# Designing a nanobody against a deazaflavin-dependent oxidoreductase

The target is a nitroreductase family deazaflavin-dependent oxidoreductase from Anaerolineae.

Target sequence: MMNQIRYFNKRFLNKLLRKLVYLPFGPFALVKHLGRKSGKAYETPIMAFPIQGGFLIALTYGPQVDWYQNVKAAGHCELVWHNKPFVVSQLEAVEPAAAVPLFPQPQRTILKSMGLVHDFVKMSTA

Starting nanobody, numbered sequentially along the chain: QVQLQESGGGLVQAGGSLRLSCAASGNISRFFAMGWYRQAPGKEREFVAAIYRNGKANYADSVKGRFTISRDNAKNTVYLQMNSLKPEDTAVYYCASGTHDYWGQGTQVTVSS

Modelled complex:
């Protein structure tokens, strides 16, 4: 019974999160990428924060997640942020000391409180 | 709904070339990527090549340097130029949208030794 309730809540939250990426506000974006072996296109919700020349991404599950590995191998992706598409031409890992101060409040405090201050990527759109 | 139709398959001698076409009924620029896949008898369908809408391409290792994917957005067509063909390239070739929601019917390529 508890596992079924947790499973149902995960499915509901996943559906809600996918809808939130199409809002014209908030921290969510959609990264479009191709699987390295399958060639299949995927869309993955991420949190993206605009900075000069692009977006700053916190890799909340670390750098080994499939979407980041796919985008890193390709060297480019598309990002839909606030329902607007952007072509990402370059990705660069960013040192935490340089990245964390660039986040606005309350996001900076949330990242610190959750211990999500280890892996950051800059997506350049120009 | 987008319909995809492959053409250009046939019988060719080893070392020869073929150019496959995939005509789409709608604007292919709406897709993040388009791809070519192939299936030999008794094998699973495998990835051959994909082209992003920004023009960049990915290839399976088995075809790198021999195959070239390209597209013509004005004609809503994706191409696969296959050079230096080998008997191992014998398969039905399928065009697909990158999400795999739309597939063509396939075109047979047979490479004789």
């Amino acid at each position: 019974m508890m596992n079924q309730i947790r499973y149902f809540n995960k499915r509901f939250l996943n559906k809600l999160l996918r809808k939130l990426v199409y809002l014209p506000f908030g921290p969510f974006a959609l990264v479009k990428h191709l699987g390295r072996k399958s060639g299949k296109a995927y869309e993955t919700p991420i949190m993206a924060f605009p900075i000069q020349g692009g977006f700053l991404i916190a890799l909340t599950y670390g750098p080994q997640v499939d979407w980041y590995q796919n985008v890193k191998a390709a060297g480019h992706c598309e990002l839909v942020w606030h329902n607007k598409p952007f072509v990402v031409s370059q990705l660069e890992a960013v040192e935490p000391a340089a990245a964390v101060p660039l986040f606005p409040q309350p996001q900076r405090t949330i990242l610190k409180s959750m211990g999500l201050v280890h892996d950051f990527v800059k997506m350049s759109t120009a | 709904q987008v319909q995809l139709q492959e053409s250009g398959g046939g019988l060719v001698q080893a070392g020869g070339s073929l150019r496959l076409s995939c005509a789409a009924s709608g604007n292919i620029s709406r897709f993040f990527a388009m791809g070519w896949y192939r299936q030999a008898p008794g094998k699973e369908r495998e990835f051959v090549a994909a082209i992003y809408r920004n023009g960049k391409a990915n290839y399976a290792d088995s075809v790198k340097g021999r195959f070239t994917i390209s597209r013509d957005n004005a004609k809503n067509t994706v191409y696969l130029q296959m050079n230096s063909l080998k008997p191992e390239d014998t398969a039905v070739y399928y065009c697909a949208s990158g999400t795999h929601d739309y597939w063509g019917q396939g075109t047979q390529v047979t490479v004789s030794s």

All structures and mutation effects here are computed predictions, not experimental measurements.

## Round 1

The binder's Ser29 (CDR1) has no steady contact, while His100 (CDR3) rests against the target's Lys40. What follows from mutating Ser29 to Arg and His100 to Gly?

Prediction: A large loss, so the starting design remains the incumbent, the best so far. No reliable pose emerges. Glycine removes the side chain that met Lys40, but either mutation could be responsible.

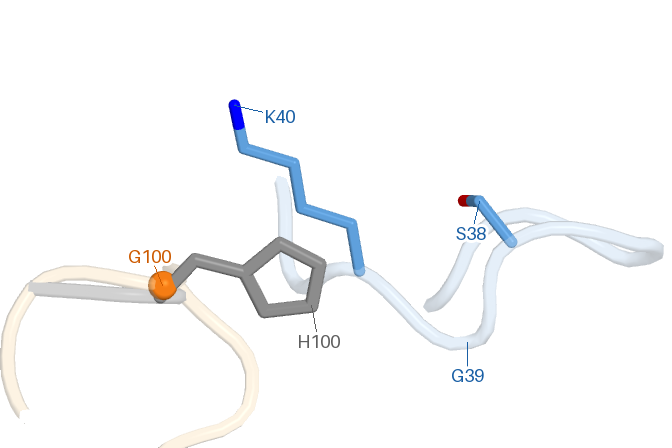
His100 to Gly, overlaid on the earlier pose near Ser38, Gly39 and Lys40, with the old side chain gray, the new residue orange and the target's residues blue. Throughout, dashed lines are the polar contacts of just the one model drawn; only those that persist from model to model count as bonds in the text.

## Round 2

Asn54, in the binder's CDR2, hydrogen-bonds to the target's loop residue His76. How does Asn54 to Tyr fare?

Prediction: Predicted affinity increases, and this becomes the incumbent. Tyrosine still hydrogen-bonds to His76 and also lies against His76, Cys77, Glu78 and Val87. Its ring probably helps by covering the neighbouring strand surface without sacrificing the polar contact.

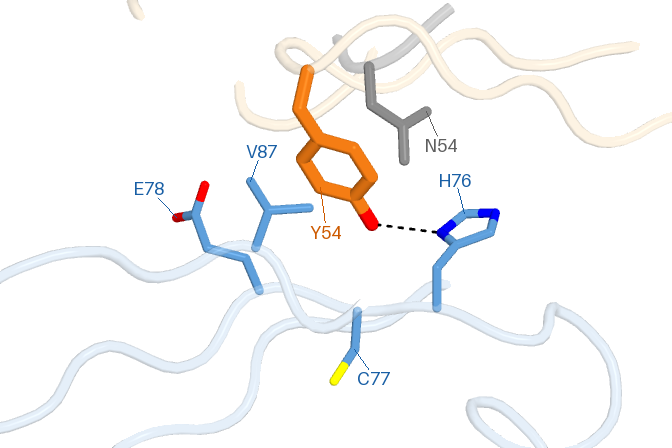
Asn54 to Tyr, with the target's His76, Cys77, Glu78 and Val87.

## Round 3

The binder's Arg53 (CDR2) forms a salt bridge with the target's Glu78 but sits near positively charged Lys32. What if Arg53 to Phe accompanies Tyr54 to Glu, replacing the ring beside His76?

Prediction: Little changes in predicted affinity, and the incumbent stays. The pose shifts: Glu54 touches only the target's His76, while Phe53 meets His76, Val87 and Ala126. One ring may be compensating for the other.

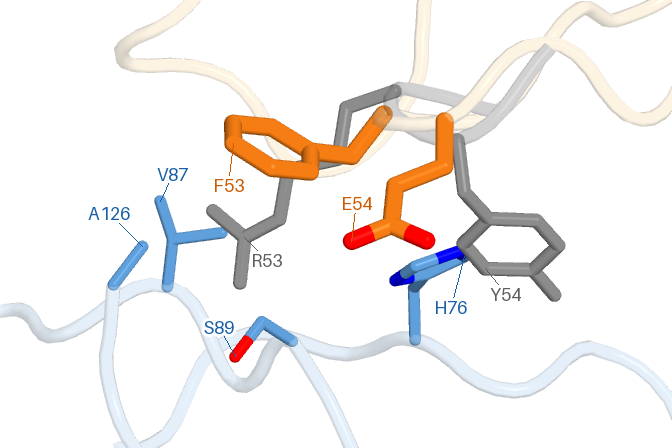
Arg53 to Phe and Tyr54 to Glu near the target's His76, Val87 and Ala126, with the old binder overlaid on the new pose.

## Round 4

The binder's Tyr54 covers the target's His76 patch, and His100 touches Lys40. What do Tyr54 to Pro and His100 to Pro do?

Prediction: This is a much poorer predicted binder, with no dependable pose, and it is dropped. Prolines remove both aromatic side chains and may distort the loops.

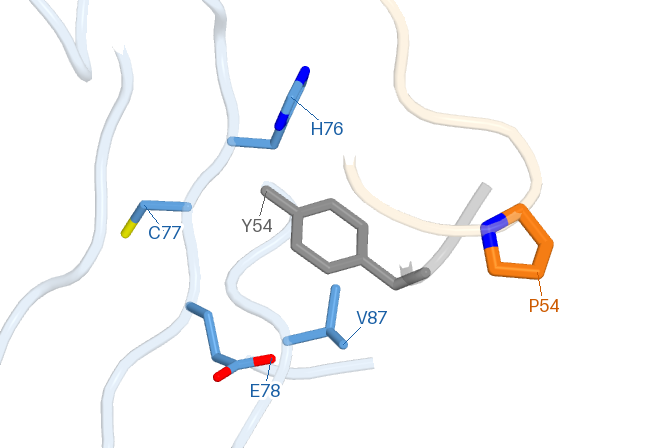
Tyr54 to Pro, overlaid on the earlier pose beside the target's His76, Glu78 and Val87.

## Round 5

Lys56, in the binder's CDR2, leans on the target's His76. What is the effect of Lys56 to Asn?

Prediction: Predicted affinity holds level, and Lys56 stays. Asparagine also contacts His76, suggesting that positive charge is unnecessary here.

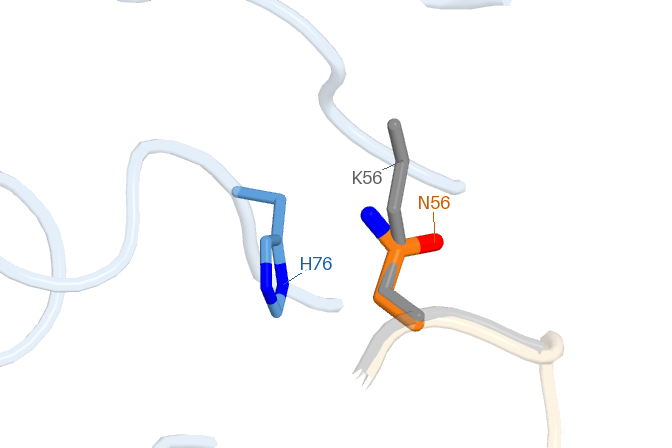
Lys56 to Asn, beside the target's His76.

## Round 6

The binder's Phe32 (CDR1) lies across the target's Lys32, His33, Leu34 and Glu78, and Tyr54 spans His76 to Val87. How do Phe32 to Tyr and Tyr54 to Asn fare?

Prediction: Predicted affinity decreases sharply, and the incumbent stands. In a shifted pose, Tyr32 leaves Lys32 for His76 and Cys77, Asn54 reaches only His76, and the binder's Ala33 and Tyr52 lose Leu34. Undoing round 2 probably explains part of the loss.

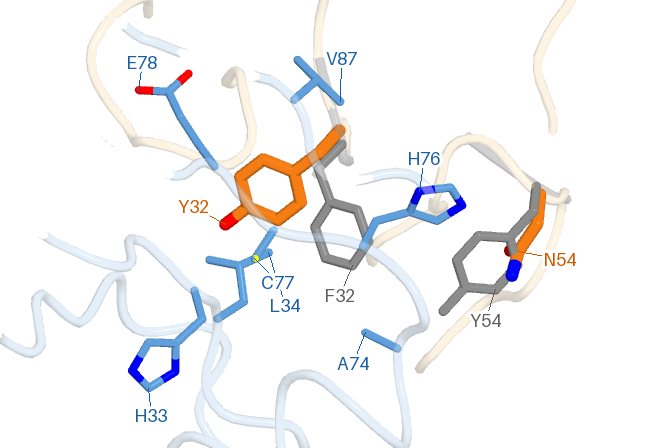
Phe32 to Tyr and Tyr54 to Asn near the target's Leu34, His76 and Glu78, with the old binder overlaid on the new pose.

## Round 7

The binder's Arg53 pairs with the target's Glu78, while Thr99 (CDR3) grazes Lys40 and Ala41. What comes of Arg53 to Lys with Thr99 to Gln?

Prediction: There is no clear predicted change, so neither is kept. Lys53 hardly reaches Glu78, Gln99 stays peripheral, and the binder's Asn58 gains a hydrogen bond to His76. The salt bridge seems dispensable.

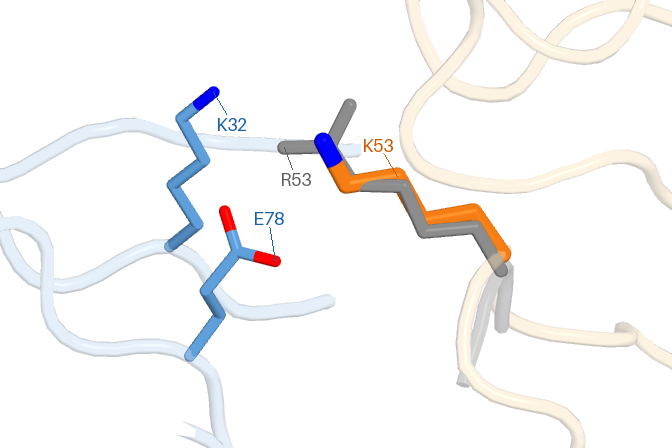
Arg53 to Lys, with the target's Lys32 and Glu78.

## Round 8

The binder's Tyr54 and Lys56 both contact the target's His76. What happens with Tyr54 to Met and Lys56 to Tyr?

Prediction: A large predicted loss leaves the incumbent in place. Met54 retains only Glu78 and Val87, while Tyr56 touches His76 and Val87. The missing hydrogen bond to His76 may contribute.

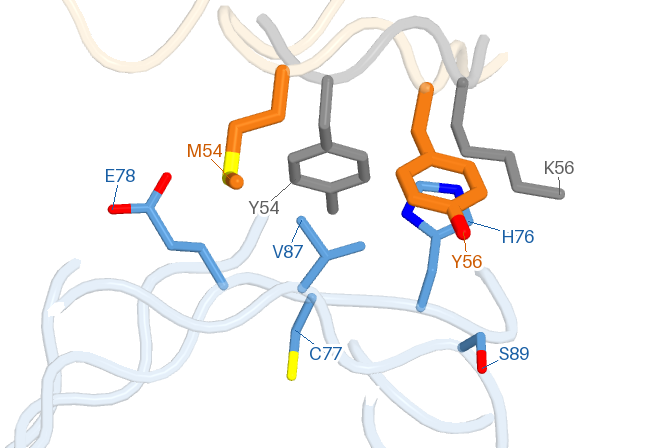
Tyr54 to Met and Lys56 to Tyr, with the target's His76, Glu78 and Val87.

## Round 9

The binder's Asn58 (CDR2) skims the target's Leu34, Ala74 and His76, and Gly98 (CDR3) hydrogen-bonds to Ala41, backbone to backbone. How do Asn58 to Ser and Gly98 to Ser fare?

Prediction: The result is a better predicted binder and the new incumbent. Ser58 makes little contact, Ser98 keeps the backbone bond, and the binder's His100 gains a hydrogen bond to the target's Ser38 backbone. Serine, less flexible than glycine, may steady CDR3, but the two mutations cannot be separated.

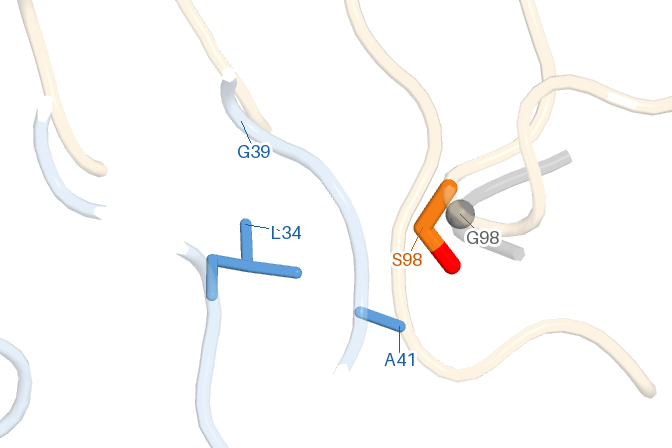
Gly98 to Ser, with the target's Leu34, Gly39 and Ala41.

## Round 10

The binder's Tyr52 (CDR2) rests on the target's Leu34 and His76, while Ser58 brushes Ala74 and His76. What about Tyr52 to His with Ser58 to Leu?

Prediction: Predicted affinity decreases greatly, and both are discarded. His52 keeps the same partners and Leu58 meets Leu34 and Ala74, but the binder's His100 loses its bond to Ser38. The smaller, more polar histidine may suit hydrophobic Leu34 less well.

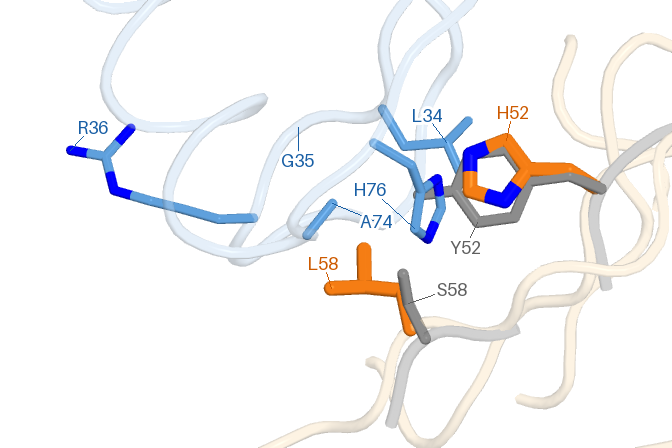
Tyr52 to His and Ser58 to Leu, with the target's Leu34, Ala74 and His76.

## Round 11

The binder's Phe32 covers the target's Lys32, His33, Leu34 and Glu78, and Ser58 lightly touches Ala74 and His76. What follows from Phe32 to Leu and Ser58 to Gly?

Prediction: This far poorer predicted binder is set aside. Leu32 contacts only Glu78, and Gly58 has no lasting partner. Leucine probably cannot cover the strand as a flat ring does, though glycine may also cost something.

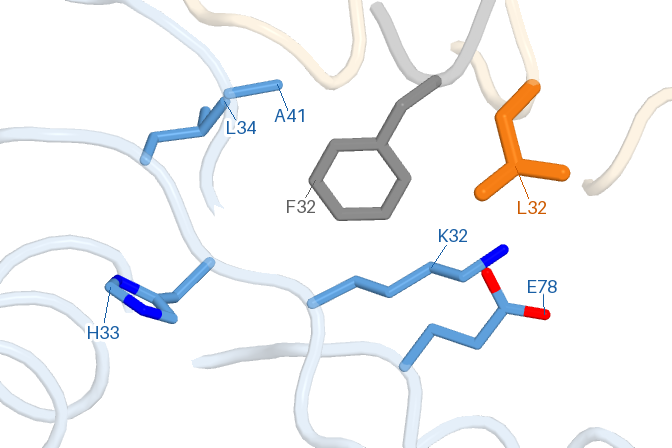
Phe32 to Leu, with the target's Lys32, His33, Leu34 and Glu78.

## Round 12

The binder's Arg53 pairs with the target's Glu78, while His100 bonds to the Ser38 backbone and touches Lys40. How do Arg53 to His and His100 to Tyr fare?

Prediction: Predicted affinity is about the same, so the incumbent remains. His53 hydrogen-bonds to Glu78, and Tyr100 reproduces both histidine contacts, suggesting that either polar ring fits. Elsewhere, the binder's Phe32 loses Glu78 and Tyr37 loses its bond to Ser38.

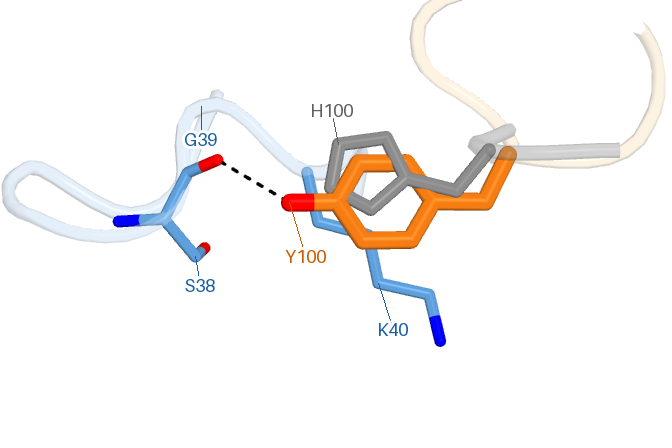
His100 to Tyr, with the target's Ser38, Gly39 and Lys40.

## Round 13

The binder's Tyr54 hydrogen-bonds to the target's His76, and the Ser98 backbone bonds to Ala41. What do Tyr54 to Ile and Ser98 to Phe do?

Prediction: The predicted loss is large, and neither is kept. Without a trustworthy pose, contacts cannot explain it, though isoleucine lacks a polar side chain and phenylalanine might crowd the backbone pairing.

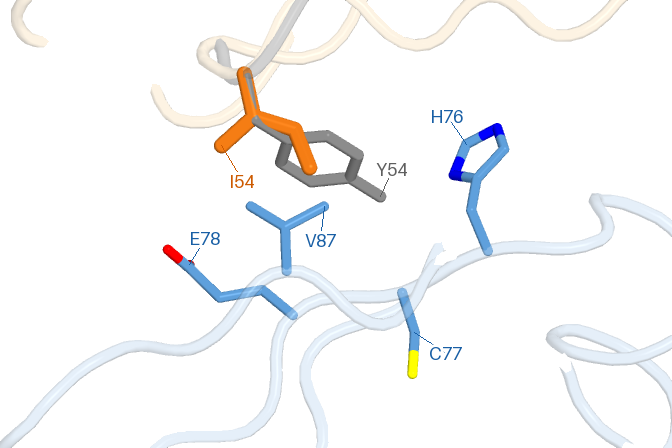
Tyr54 to Ile, overlaid on the earlier pose beside the target's His76, Glu78 and Val87.

## Round 14

The binder's Arg53 lies between the target's Glu78 and Lys32, while Ala57 (CDR2) just reaches His76. What comes of Arg53 to His with Ala57 to Ser?

Prediction: A predicted gain makes this the incumbent. His53 hydrogen-bonds to Glu78 and Ser57 gains a backbone hydrogen bond with His76, although the binder's Phe32 loses Glu78. The added bond and less repulsion from Lys32 may both help. His53 brought no gain alongside Tyr100, and neither mutation is tested alone.

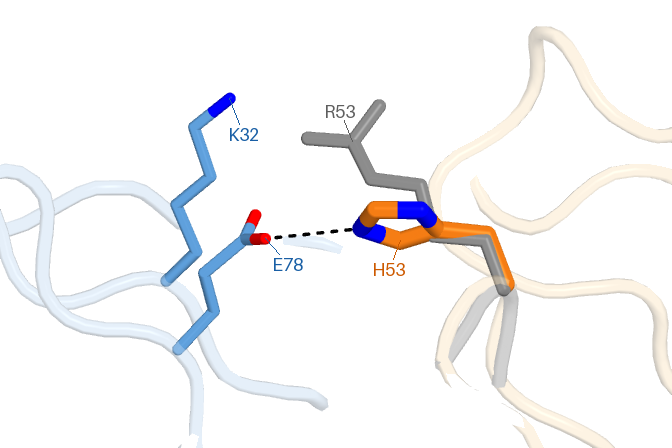
Arg53 to His, with the target's Lys32 and Glu78.

## Round 15

The binder's Phe32 lies on the target's Lys32, His33 and Leu34, and Tyr52 on Leu34 and His76. What if a hydroxyl is added by Phe32 to Tyr and another removed by Tyr52 to Phe?

Prediction: Predicted affinity decreases steeply, and the incumbent stays. Phe52 keeps its partners, while Tyr32 bonds to the Lys32 backbone and trades Leu34 for Ala41. The binder's Ala33 also loses Leu34, so poorer coverage of that leucine may matter.

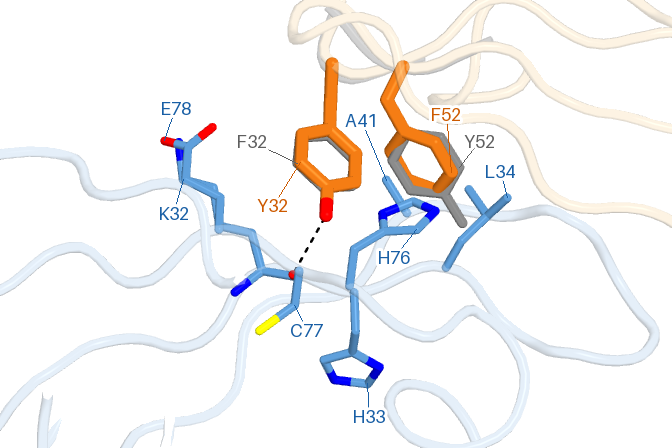
Phe32 to Tyr and Tyr52 to Phe, with the target's Lys32, Leu34, Ala41 and His76.

## Round 16

The binder's Tyr54 contacts the target's His76, Cys77, Glu78 and Val87. How does Tyr54 to Ile fare alone?

Prediction: It is a much poorer predicted binder, so tyrosine stays. Isoleucine touches only Val87, and the binder's Ser57 loses its bond with His76. Hydrophobicity alone seems insufficient at this position.

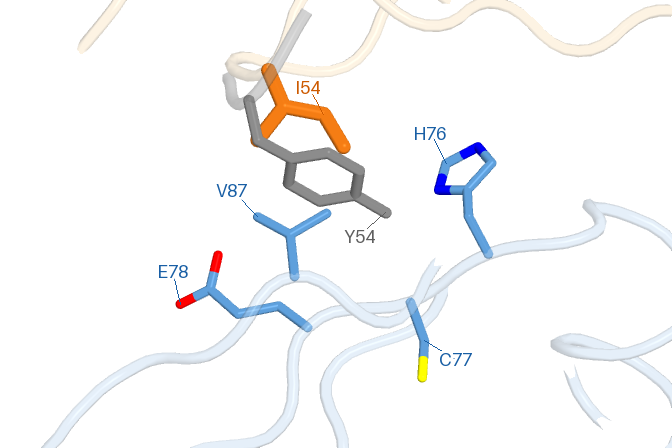
Tyr54 to Ile, with the target's His76, Cys77, Glu78 and Val87.

## Round 17

The binder's Tyr52 touches the target's Leu34 and His76, while Ser98 pairs with the Ala41 backbone. What follows from Tyr52 to His and Ser98 to Asp?

Prediction: Predicted affinity decreases, and the incumbent holds. Both retain their contacts, and Asp98 also presses against Ala41. As in round 10, the other His52 variant, the binder's His100 loses its bond to Ser38, which may contribute.

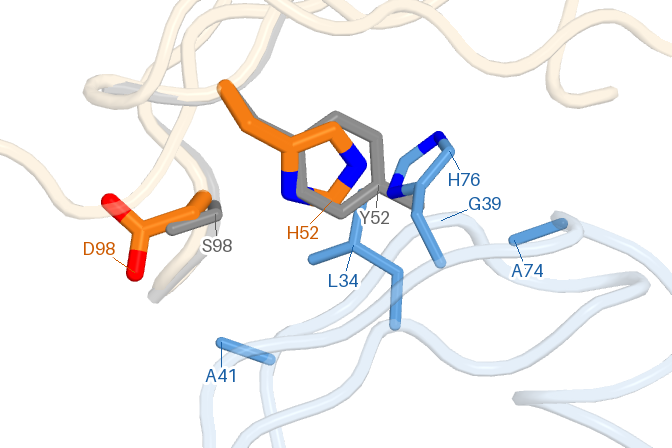
Tyr52 to His and Ser98 to Asp, with the target's Leu34, Ala41 and His76.

## Round 18

The binder's Tyr52 sits against the target's Leu34 and His76, and His100 against Ser38 and Lys40. What about Tyr52 to Gly with His100 to Asn?

Prediction: The pair brings a large predicted loss and is dropped. No credible pose is found, perhaps because rings vanish from two parts of the interface at once.

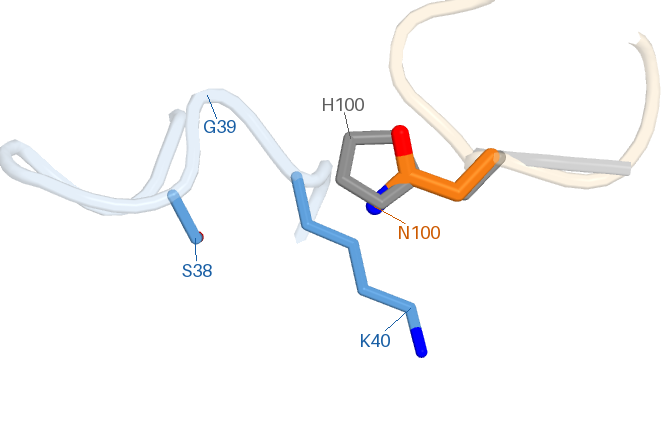
His100 to Asn, overlaid on the earlier pose near the target's Ser38, Gly39 and Lys40.

## Round 19

The binder's Phe32 covers the target's Lys32, His33 and Leu34, while Tyr54 hydrogen-bonds to His76. How do Phe32 to Trp and Tyr54 to Phe fare?

Prediction: Predicted affinity decreases substantially, and the incumbent remains. Trp32 adds contact with Ala41, but Phe54 loses His76 and the binder's His100 loses its bond to Ser38. Either the missing hydroxyl or tryptophan's bulk could be responsible.

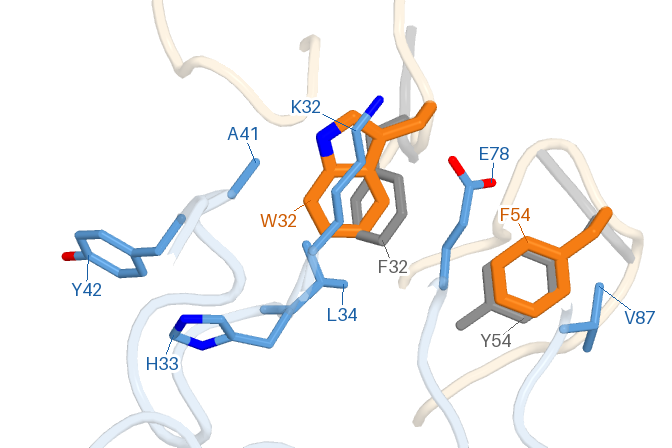
Phe32 to Trp and Tyr54 to Phe, with the target's Lys32, Leu34, Ala41 and Val87.

## What this target wants from a binder

The best design, from round 14, is a far better predicted binder than the start and has a confidently modelled interface. It carries Arg53 to His, Asn54 to Tyr, Ala57 to Ser, Asn58 to Ser and Gly98 to Ser.

Final sequence: QVQLQESGGGLVQAGGSLRLSCAASGNISRFFAMGWYRQAPGKEREFVAAIYHYGKSSYADSVKGRFTISRDNAKNTVYLQMNSLKPEDTAVYYCASSTHDYWGQGTQVTVSS

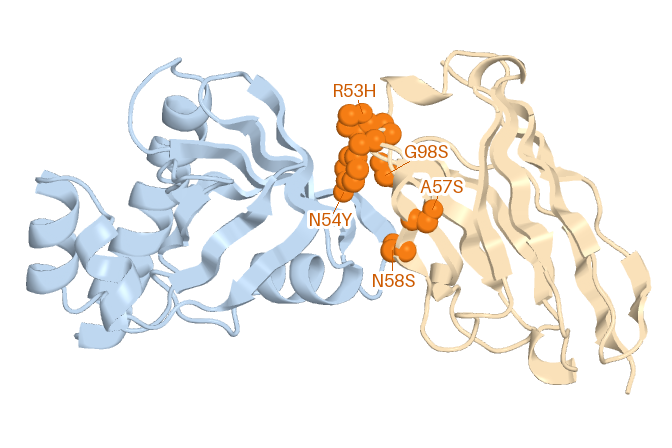
The final complex, with the target pale blue, the binder pale orange and side chains that differ from the start as orange spheres.

The predictions favor surrounding the target's His76 with CDR2. The best-supported choice is Tyr54, which combines a hydrogen bond there with a ring extending to Val87. Ser57 adds a backbone bond, His53 offers a polar partner to Glu78, and position 56 accepts lysine or asparagine.

Around the target's Leu34, they favor the binder's Phe32 and Tyr52, with Ala33 alongside. At the target's Ser38 to Ala41, they favor the framework rings Tyr37 and Phe47, a small Ser98 pairing through its backbone, and a polar ring, histidine or tyrosine, at position 100.

The predictions argue against isoleucine at binder position 54 and, less firmly because those mutations came in pairs, against replacing Phe32 or Tyr52, removing the ring at 100, or enlarging Ser98.